# Side-chain swaps in a nanobody against a Fis-like protein

A lone tyrosine sits on a helix at this binding site, in the company of aliphatic, polar and charged side chains. It belongs to the target, a putative Fis-like DNA-binding protein from Gammaproteobacteria. The binder is a 114-residue nanobody. All structures and binding effects here are computed predictions, not measurements.

Target sequence: MDVPSFEQEQSGEPASSGNLASGCVLAESVRNALDQYFETLDGQSSHDLYALVMNEVERPLLACVLERCNGNQSRAAALLGLNRATLRKKLRAHGLISENGHGNGNGAQR

Starting nanobody: QVQLVETGGGLVQPGGSLRLSCTASGFTVGNYNMTWYRQAPGKQRELVAVIPANSDRTNYTDSVRGRFTISRDNTKNMVYLQMNSLKPEDTAVYYCNVLFRRSWGQGTQVTVSS

The predicted pose of the binder on its target:
């Protein structure tokens, strides 16, 4: 079992949230974005937050992988661990390919 | 480049209405979670409304629910905030943005005063 070993100052960090989140780039970015979001709510109610957050994370994930695969949706799907139909649906929803949805340069996105 | 330009602010009496517009360039507003925020003098910027990507399920803070309506027009690449039944506490600079984005435009001033 490979447990990540962080020589970061475990004491004094936001210790109540889980030990590895501090110093992990992705986890820290998500936490910082949500901290700011909740500050702008000032205690008011919110809903659909899961979908809002996942939408903003998913778009760059898919865009970056598709770019690394030179627009090849089959290769991108394999790398992501998604079936191709699922990937195409997500790509259309994010505007990363056109409504006609074929891998020909993802609908003017590059 | 990504740009968001807010317009439509002005001086209005309590109980009045105003429609703010947000013109976007460099991206398609329909594919992003779009937001309106406001900031009154000496206060932190606060969320007002959210319209999610590819959805009509809008969200509002409690203070504006029932009075404000966020909408978008994908053909013009614009986002709107229709503000009705305006109150003095709605006085603020209003900003349009993509949710979680840290860059801000100039905003548009709304002043609700007798």
């Amino acid at each position: 079992m490979d447990v990540p070993s962080f020589e970061q100052e475990q004491s004094g960090e936001p210790a109540s949230s889980g030990n590895l989140a501090s110093g992990c780039v992705l986890a820290e970015s998500v936490r910082n974005a949500l901290d700011q979001y909740f500050e702008t709510l000032d205690g008011q109610s919110s809903h659909d937050l899961y979908a809002l957050v996942m939408n903003e994370v998913e778009r760059p994930l898919l865009a970056c992988v598709l770019e690394r695969c030179n627009g090849n949706q089959s290769r991108a799907a394999a790398l992501l661990g998604l079936n191709r139909a699922t990937l195409r649906k997500k790509l259309r929803a994010h505007g990363l390919i056109s409504e006609n949805g074929h891998g020909n340069g993802n609908g003017a996105q590059r | 480049q990504v740009q968001l330009v807010e317009t439509g602010g002005g001086l209005v009496q309590p109980g009045g209405s105003l429609r703010l517009s947000c013109t976007a360039s460099g991206f398609t507003v329909g594919n992003y979670n779009m937001t309106w925020y406001r900031q009154a003098p000496g206060k932190q910027r606060e969320l007002v409304a959210v319209i999610p990507a590819n959805s009509d399920r809008t969200n509002y803070t409690d203070s504006v629910r029932g009075r404000f309506t966020i909408s978008r027009d994908n053909t013009k690449n614009m986002v709107y905030l229709q503000m009705n039944s305006l109150k003095p506490e709605d006085t603020a600079v209003y900003y349009c943005n993509v949710l979680f984005r840290r860059s801000w435009g100039q905003g548009t001033q709304v002043t609700v005063s007798s």

Numbering runs sequentially along each chain rather than following an antibody scheme. Swaps are always in the binder, and target residues are identified as such. Each mutant is made from and compared with the reference, the best design so far.

## Asn31Leu/Leu99Gln/Phe100Pro

Could you tell me whether Asn31Leu/Leu99Gln/Phe100Pro is likely to hurt the interaction?

Prediction: Yes, severely. In the starting design, Leu99 and Phe100 of CDR3 together cover target Ala33, Tyr37, Leu52, Val53 and Glu56, while Asn31 of CDR1 rests against target His94. The mutant cannot be placed reliably. Glutamine and proline plausibly suit this largely hydrophobic patch poorly, but no single swap can be blamed.

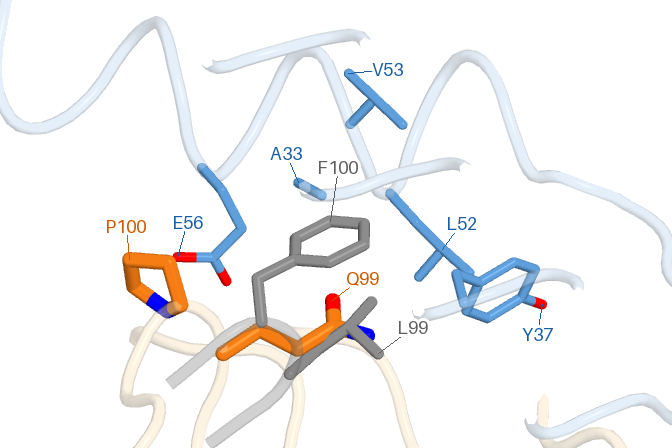
Phe100Pro and Leu99Gln are overlaid on the reference pose, with old side chains gray, new ones orange, and target Ala33, Tyr37, Leu52, Val53 and Glu56 blue. Throughout, dashed lines are the polar contacts of just the one model drawn; the description keeps to bonds found in a majority of the models.

## Pro52Phe

Briefly: what does Pro52Phe do to binding?

Prediction: It greatly impairs it. Pro52 in CDR2 lies against target Leu52. With phenylalanine, no dependable binding arrangement emerges, perhaps because the aromatic ring is too large for the space.

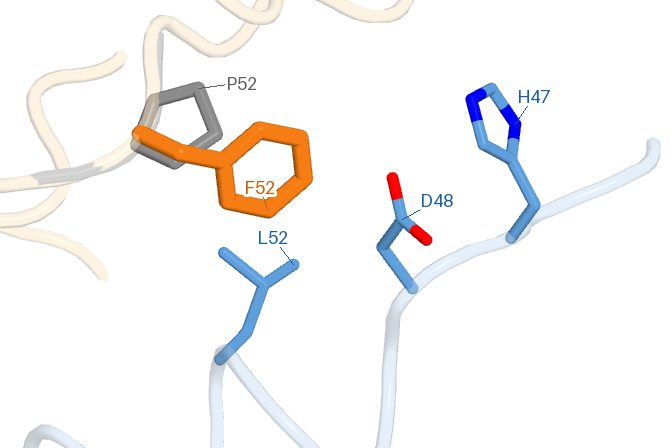
Pro52Phe is overlaid on the reference pose beside target His47, Asp48 and Leu52.

## Asn33Gln

True or false: Asn33Gln makes the nanobody a weaker binder.

Prediction: True, far weaker. Asn33 in CDR1 touches target Leu52 and hydrogen-bonds to both its backbone and target Glu56. The mutant's placement is uncertain. Glutamine keeps the amide, but its extra methylene may carry that group past its partners.

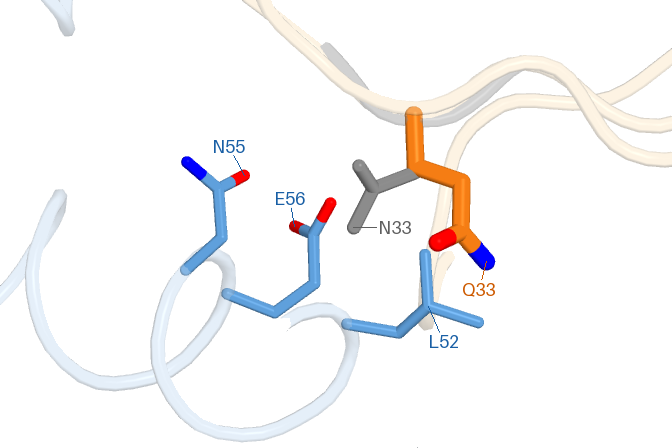
Asn33Gln is overlaid on the reference pose near target Leu52, Asn55 and Glu56.

## Gly30Arg/Pro52Ile/Phe100Trp

Does Gly30Arg/Pro52Ile/Phe100Trp bind more tightly than the reference?

Prediction: Yes, more tightly. Trp100 keeps phenylalanine's contacts, reaches target Leu52 and hydrogen-bonds to the backbone of target Ala33, as an indole NH can. Ile52 holds target Leu52 and adds target Asp48, while position 30 has no lasting contact before or after.

Elsewhere, binder Asn59 gains a hydrogen bond to target Asp48, and binder Asn33 loses its bond to target Glu56. Fuller packing may explain the gain, though the swaps cannot be credited separately. All three carry forward into the new reference.

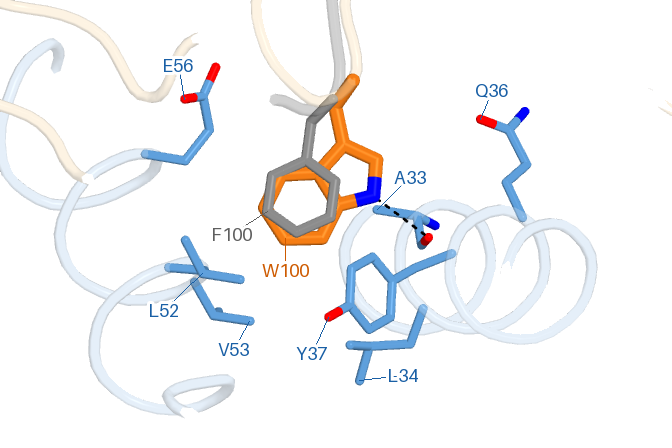
Phe100Trp is shown among target Ala33, Tyr37, Leu52, Val53 and Glu56.

## Asn33Tyr

I'm deciding whether to order Asn33Tyr. Does it bind better or worse than the reference?

Prediction: Much worse. Asn33 bonds to the backbone of target Leu52, and with tyrosine no credible complex forms in the model. A bulky ring probably cannot fit where the short amide sits.

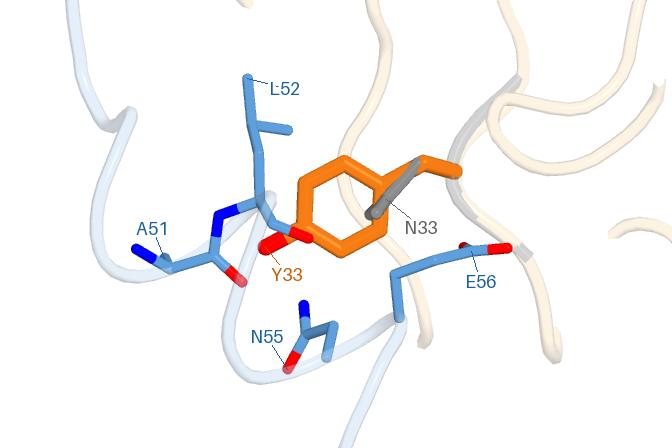
Asn33Tyr is overlaid on the reference pose by target Leu52, Asn55 and Glu56.

## Asn33Gly/Trp100Tyr

Would you mind telling me whether Asn33Gly/Trp100Tyr is likely to hurt the interaction?

Prediction: Yes, badly, and the new contacts are too uncertain to read. Glycine removes the amide that bonds to target Leu52, and tyrosine lacks the indole that suits the patch around target Ala33. Either loss could matter.

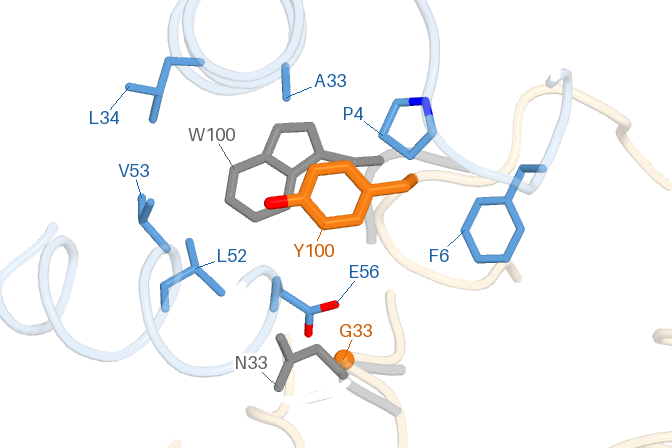
Trp100Tyr and Asn33Gly appear with target Ala33, Leu52, Val53 and Glu56.

## Asn33Asp

In brief, how does Asn33Asp affect binding?

Prediction: It impairs it sharply, leaving no trustworthy pose. Aspartate matches asparagine in size, but cannot donate a hydrogen bond to the backbone of target Leu52, and brings negative charge near target Glu56. Size alone is apparently not enough here.

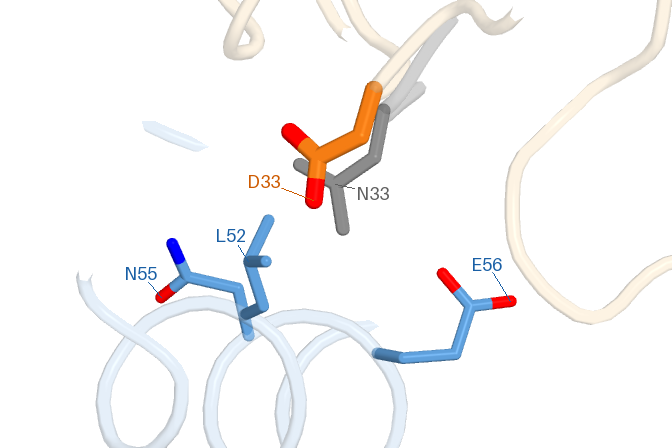
Asn33Asp is shown beside target Leu52, Asn55 and Glu56.

## Tyr32Arg

True or false: Tyr32Arg weakens binding.

Prediction: False, it strengthens it. Tyr32 in CDR1 simply leans on target Arg59. Arginine keeps that contact and forms a salt bridge with target Glu56, to which binder Asn33 also regains its hydrogen bond. These attractions seem to outweigh the nearby like charge of target Arg59. Arg32 joins the reference.

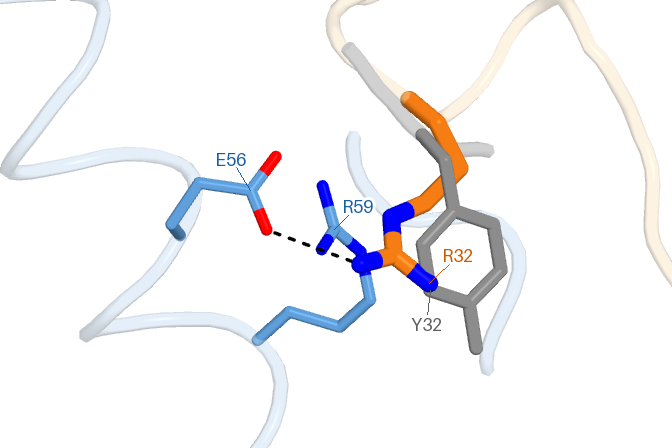
Tyr32Arg is shown with target Glu56 and Arg59.

## Asn31Tyr/Ser55Thr

Does Asn31Tyr/Ser55Thr hold the target more tightly than the reference does?

Prediction: Yes, more tightly. Position 31 keeps its backbone hydrogen bond to target Arg59, and the ring extends its packing from target His94 to the flanking Ala93 and Gly95, at a helix end. Binder Asn54 stops packing against target Ala93. Position 55 in CDR2 makes no stable contact either way, so tyrosine is the likelier contributor, though it is not isolated. Both swaps carry forward.

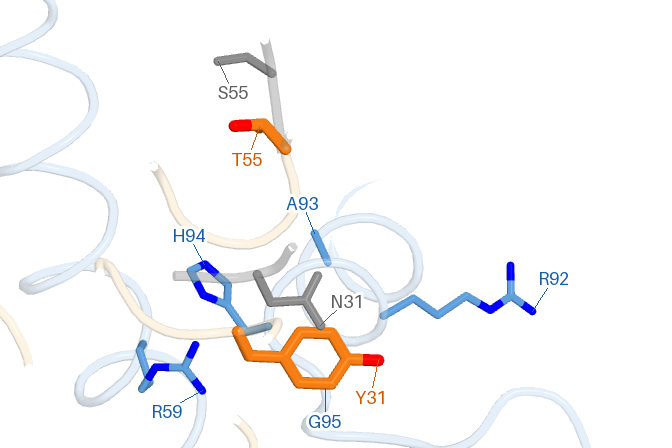
Asn31Tyr and Ser55Thr appear with target Arg59, Ala93, His94 and Gly95.

## Tyr31Leu/Arg32Tyr/Trp100Phe

Before I order Tyr31Leu/Arg32Tyr/Trp100Phe, does it bind better or worse than the reference?

Prediction: Worse; binding drops steeply. Leu31 misses target Ala93, and Tyr32 gives up the salt bridge to target Glu56. Phe100 loses both the contact with target Leu52 and the hydrogen bond to target Ala33. The cost may be shared among them.

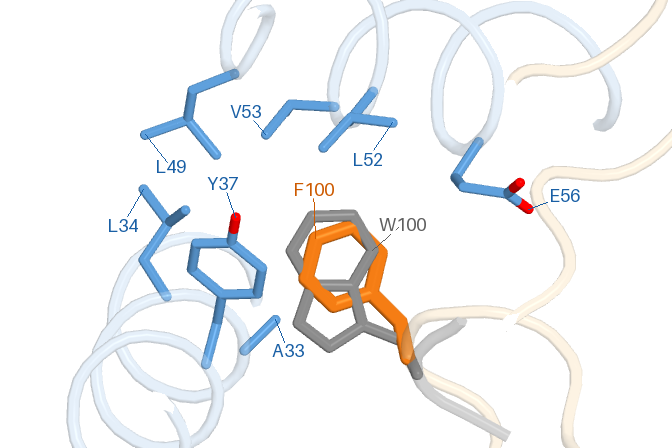
Trp100Phe is shown among target Ala33, Tyr37, Leu52, Val53 and Glu56.

## Thr28Asn

Could you let me know whether Thr28Asn is likely to hurt the interaction?

Prediction: No, it probably stays about the same. Thr28 in CDR1 only grazes target Gly105 and Asn106, and asparagine finds no regular partner. This loop contact appears to contribute little. The reference keeps threonine.

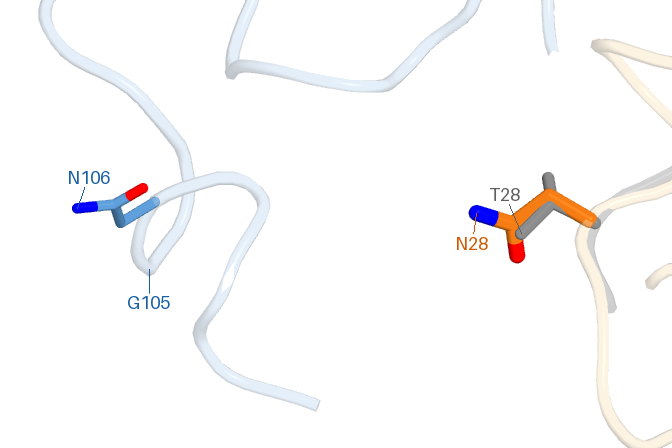
Thr28Asn is shown with target Gly105 and Asn106.

## Val50Arg/Ala53Ser

Briefly: Val50Arg/Ala53Ser and binding?

Prediction: Heavily impaired. In CDR2, Val50 only brushes target Leu52, whereas arginine packs against it and hydrogen-bonds to target Tyr37 and the backbone of target His47. Position 53 trades a faint contact with target Asn55 for one with target Arg59.

However, binder Asn33 loses its bond to the backbone of target Leu52, binder Leu47 loses target Tyr37 and Leu41, and binder Glu46 approaches the like-charged target Asp42. The new bonds seem a poor exchange for the disturbed fit.

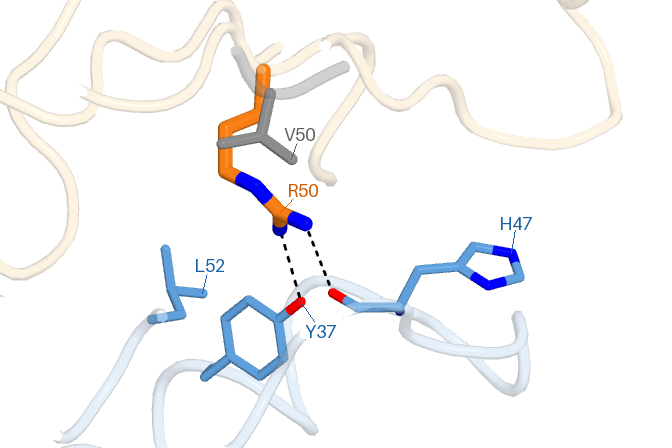
Val50Arg is shown with target Tyr37, His47 and Leu52.

## Tyr31Arg

True or false: Tyr31Arg makes the nanobody a weaker binder.

Prediction: True, it becomes weaker. Arginine retains the contacts with target Arg59, His94 and Gly95 but loses target Ala93. It adds a salt bridge to target Glu99 and a hydrogen bond to the backbone of target Arg92, while binder Asp62 gains packing on target Gln44. These contacts do not readily explain the drop; perhaps exposed, flexible polar links are worth less than the ring's fit.

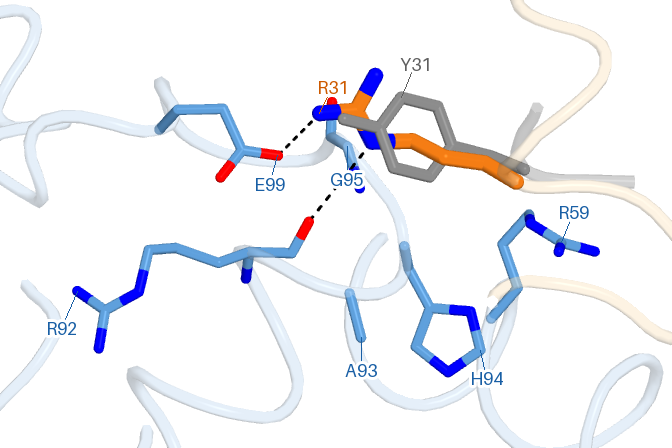
Tyr31Arg appears with target Arg59, Arg92, Ala93, His94, Gly95 and Glu99.

## Asn33Tyr/Asn59Arg/Trp100Leu

Does Asn33Tyr/Asn59Arg/Trp100Leu bind more tightly than the reference?

Prediction: No, far less tightly, with no convincing placement. In the reference, Asn59 of CDR2 rests on target His47 and bonds to target Asp48, while Asn33 and Trp100 bond to the target's backbone. Asn33Tyr is already damaging alone in an earlier reference, so little follows about the other swaps.

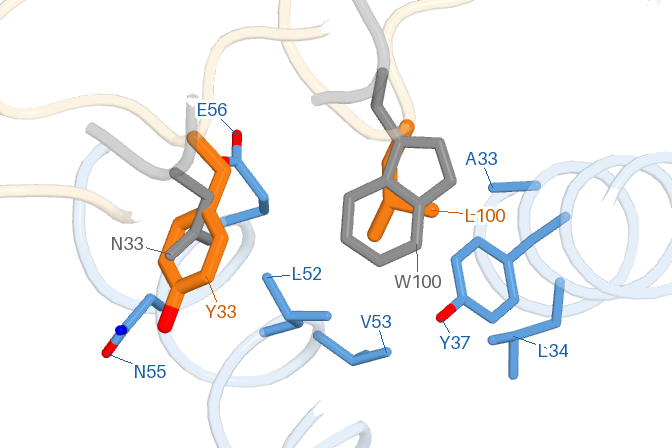
Trp100Leu and Asn33Tyr appear with target Ala33, Tyr37, Leu52 and Glu56.

## Phe27Ile/Ala53Gly

I'm considering ordering Phe27Ile/Ala53Gly. Does it bind better or worse than the reference?

Prediction: Neither, it's about the same. Position 27 in CDR1 loses a glancing contact with target Asn106, and position 53 still skims target Asn55. Binder Asn33 and Asn54 gain packing on target Asn55 and Ala93 respectively, possibly offsetting the lost bond from binder Tyr31's backbone to target Arg59. Neither swap is kept.

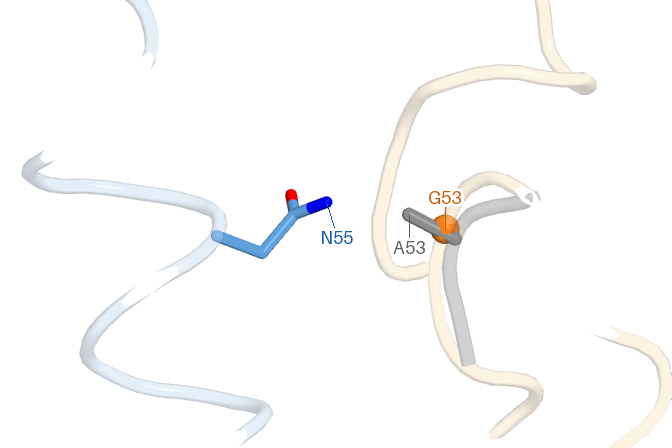
Ala53Gly is shown beside target Asn55.

## Gly26Asn/Arg32Pro/Leu99Tyr

May I ask whether Gly26Asn/Arg32Pro/Leu99Tyr is likely to hurt the interaction?

Prediction: Yes, greatly, and the binding mode is unresolved. Gly26 in CDR1 hardly meets target Asn106 and Ala108, so suspicion falls on the other swaps. Proline cannot form the salt bridge to target Glu56 and may distort CDR1, while tyrosine may crowd Leu99's place against target Tyr37 and Leu52.

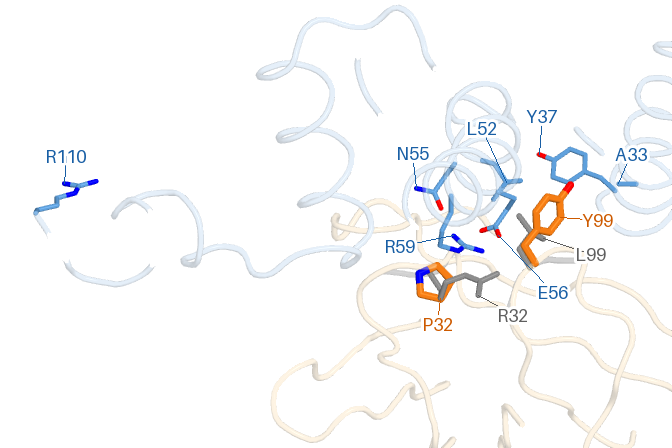
Leu99Tyr and Arg32Pro appear with target Tyr37, Leu52, Glu56 and Arg59.

## Thr28Gln/Tyr31Val/Trp100Asn

In short, what does Thr28Gln/Tyr31Val/Trp100Asn do to binding?

Prediction: It impairs it severely. Gln28 loses threonine's marginal contacts, Val31 misses target Ala93 and Gly95, and Asn100 touches only target Ala33. The nanobody shifts, and its framework loses contacts: binder Tyr37 leaves target Thr40, while binder Leu47 gives up its backbone bond to that threonine and its packing on target Tyr37. Smaller side chains at 31 and 100 may no longer steady the interface.

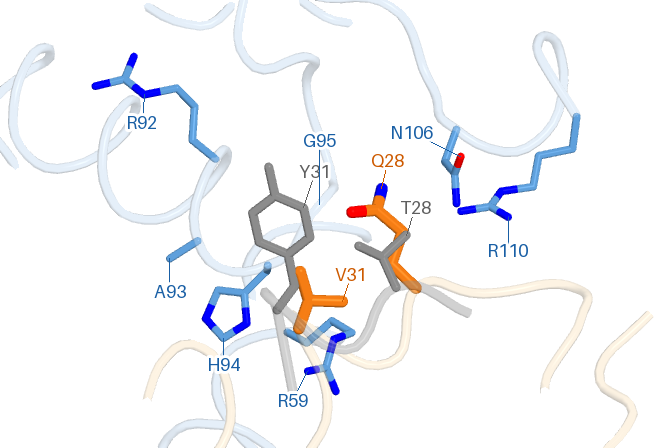
Tyr31Val and Thr28Gln appear with target Arg59, Ala93, His94, Gly95 and Asn106.

## Tyr31Leu

True or false: Tyr31Leu weakens binding.

Prediction: True. Leucine keeps the backbone bond to target Arg59 and packs against target His94 and Gly95, but, like arginine, misses target Ala93. Binder Leu47 also loses target Leu41. The drop is milder than for Tyr31Leu/Arg32Tyr/Trp100Phe, suggesting that the other two swaps together carry a cost of their own.

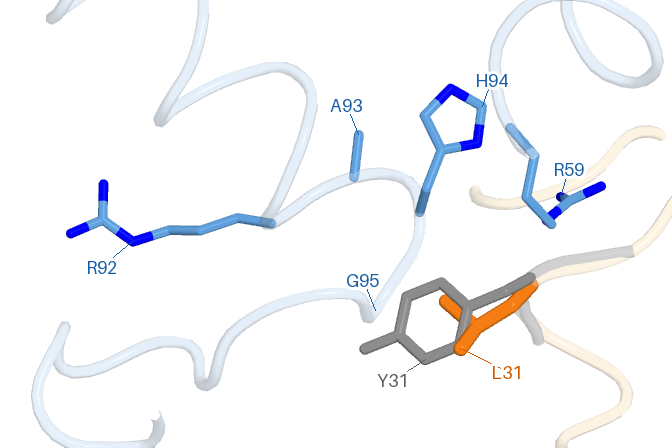
Tyr31Leu is shown with target Arg59, Ala93, His94 and Gly95.

## Tyr31Ser/Arg32Tyr

Does Tyr31Ser/Arg32Tyr bind more tightly than the reference?

Prediction: No, much less tightly. Serine keeps target Arg59 and His94 but loses target Ala93 and Gly95, and Tyr32 forfeits the salt bridge to target Glu56. Binder Asn54 picks up target Ala93, while binder Ile52 loses target Leu52. Removing both ring coverage and charge pairing from CDR1 probably accounts for the fall.

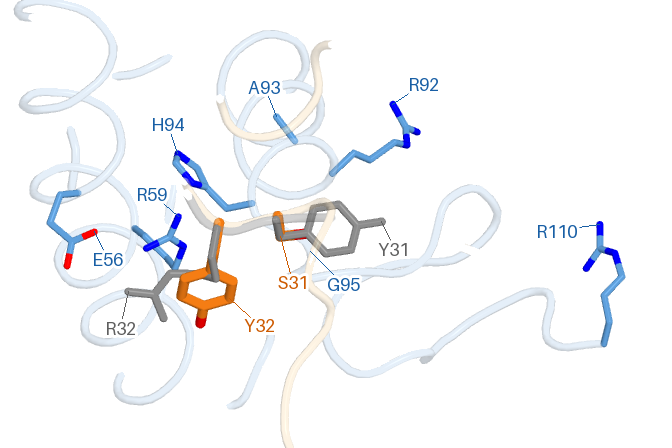
Tyr31Ser and Arg32Tyr appear with target Glu56, Arg59, Ala93, His94 and Gly95.

## The final design

The best design overall is Gly30Arg/Asn31Tyr/Tyr32Arg/Pro52Ile/Ser55Thr/Phe100Trp. It is predicted to bind far better than the start, and its interface is modelled with confidence.

Final sequence: QVQLVETGGGLVQPGGSLRLSCTASGFTVRYRNMTWYRQAPGKQRELVAVIIANTDRTNYTDSVRGRFTISRDNTKNMVYLQMNSLKPEDTAVYYCNVLWRRSWGQGTQVTVSS

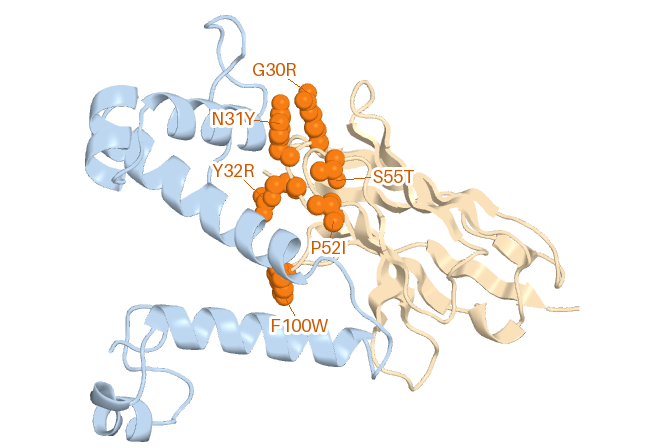
The final complex shows the target in pale blue and the binder in pale orange, with side chains that differ from the start as orange spheres.

## What this target wants from a binder

The predictions favor hydrophobic cover over target Tyr37, Leu52 and Val53, supplied by binder Leu99 and Trp100, whose indole can also donate a hydrogen bond. In CDR1 they favor a broad tyrosine ring at 31, a positive arginine at 32 facing target Glu56, and the short, neutral amide of asparagine at 33.

Around this core, binder Ile52, Arg57 and Asn59 meet target Asp48 through packing, a salt bridge and a hydrogen bond respectively. The framework takes part too, with Leu47 against target Tyr37, Thr40 and Leu41, and polar positions 61 to 63 along target Gln44 and Ser45.

The predictions argue against replacing binder Asn33, putting phenylalanine at 52, or trading Tyr31 for leucine or arginine. Arginine at 50, proline at 32 and smaller residues at 100 also look unfavorable, though only in combinations. Peripheral positions 27, 28 and 53 tolerate some change. Extra polar contacts are not expected to help when they come at the expense of the existing fit.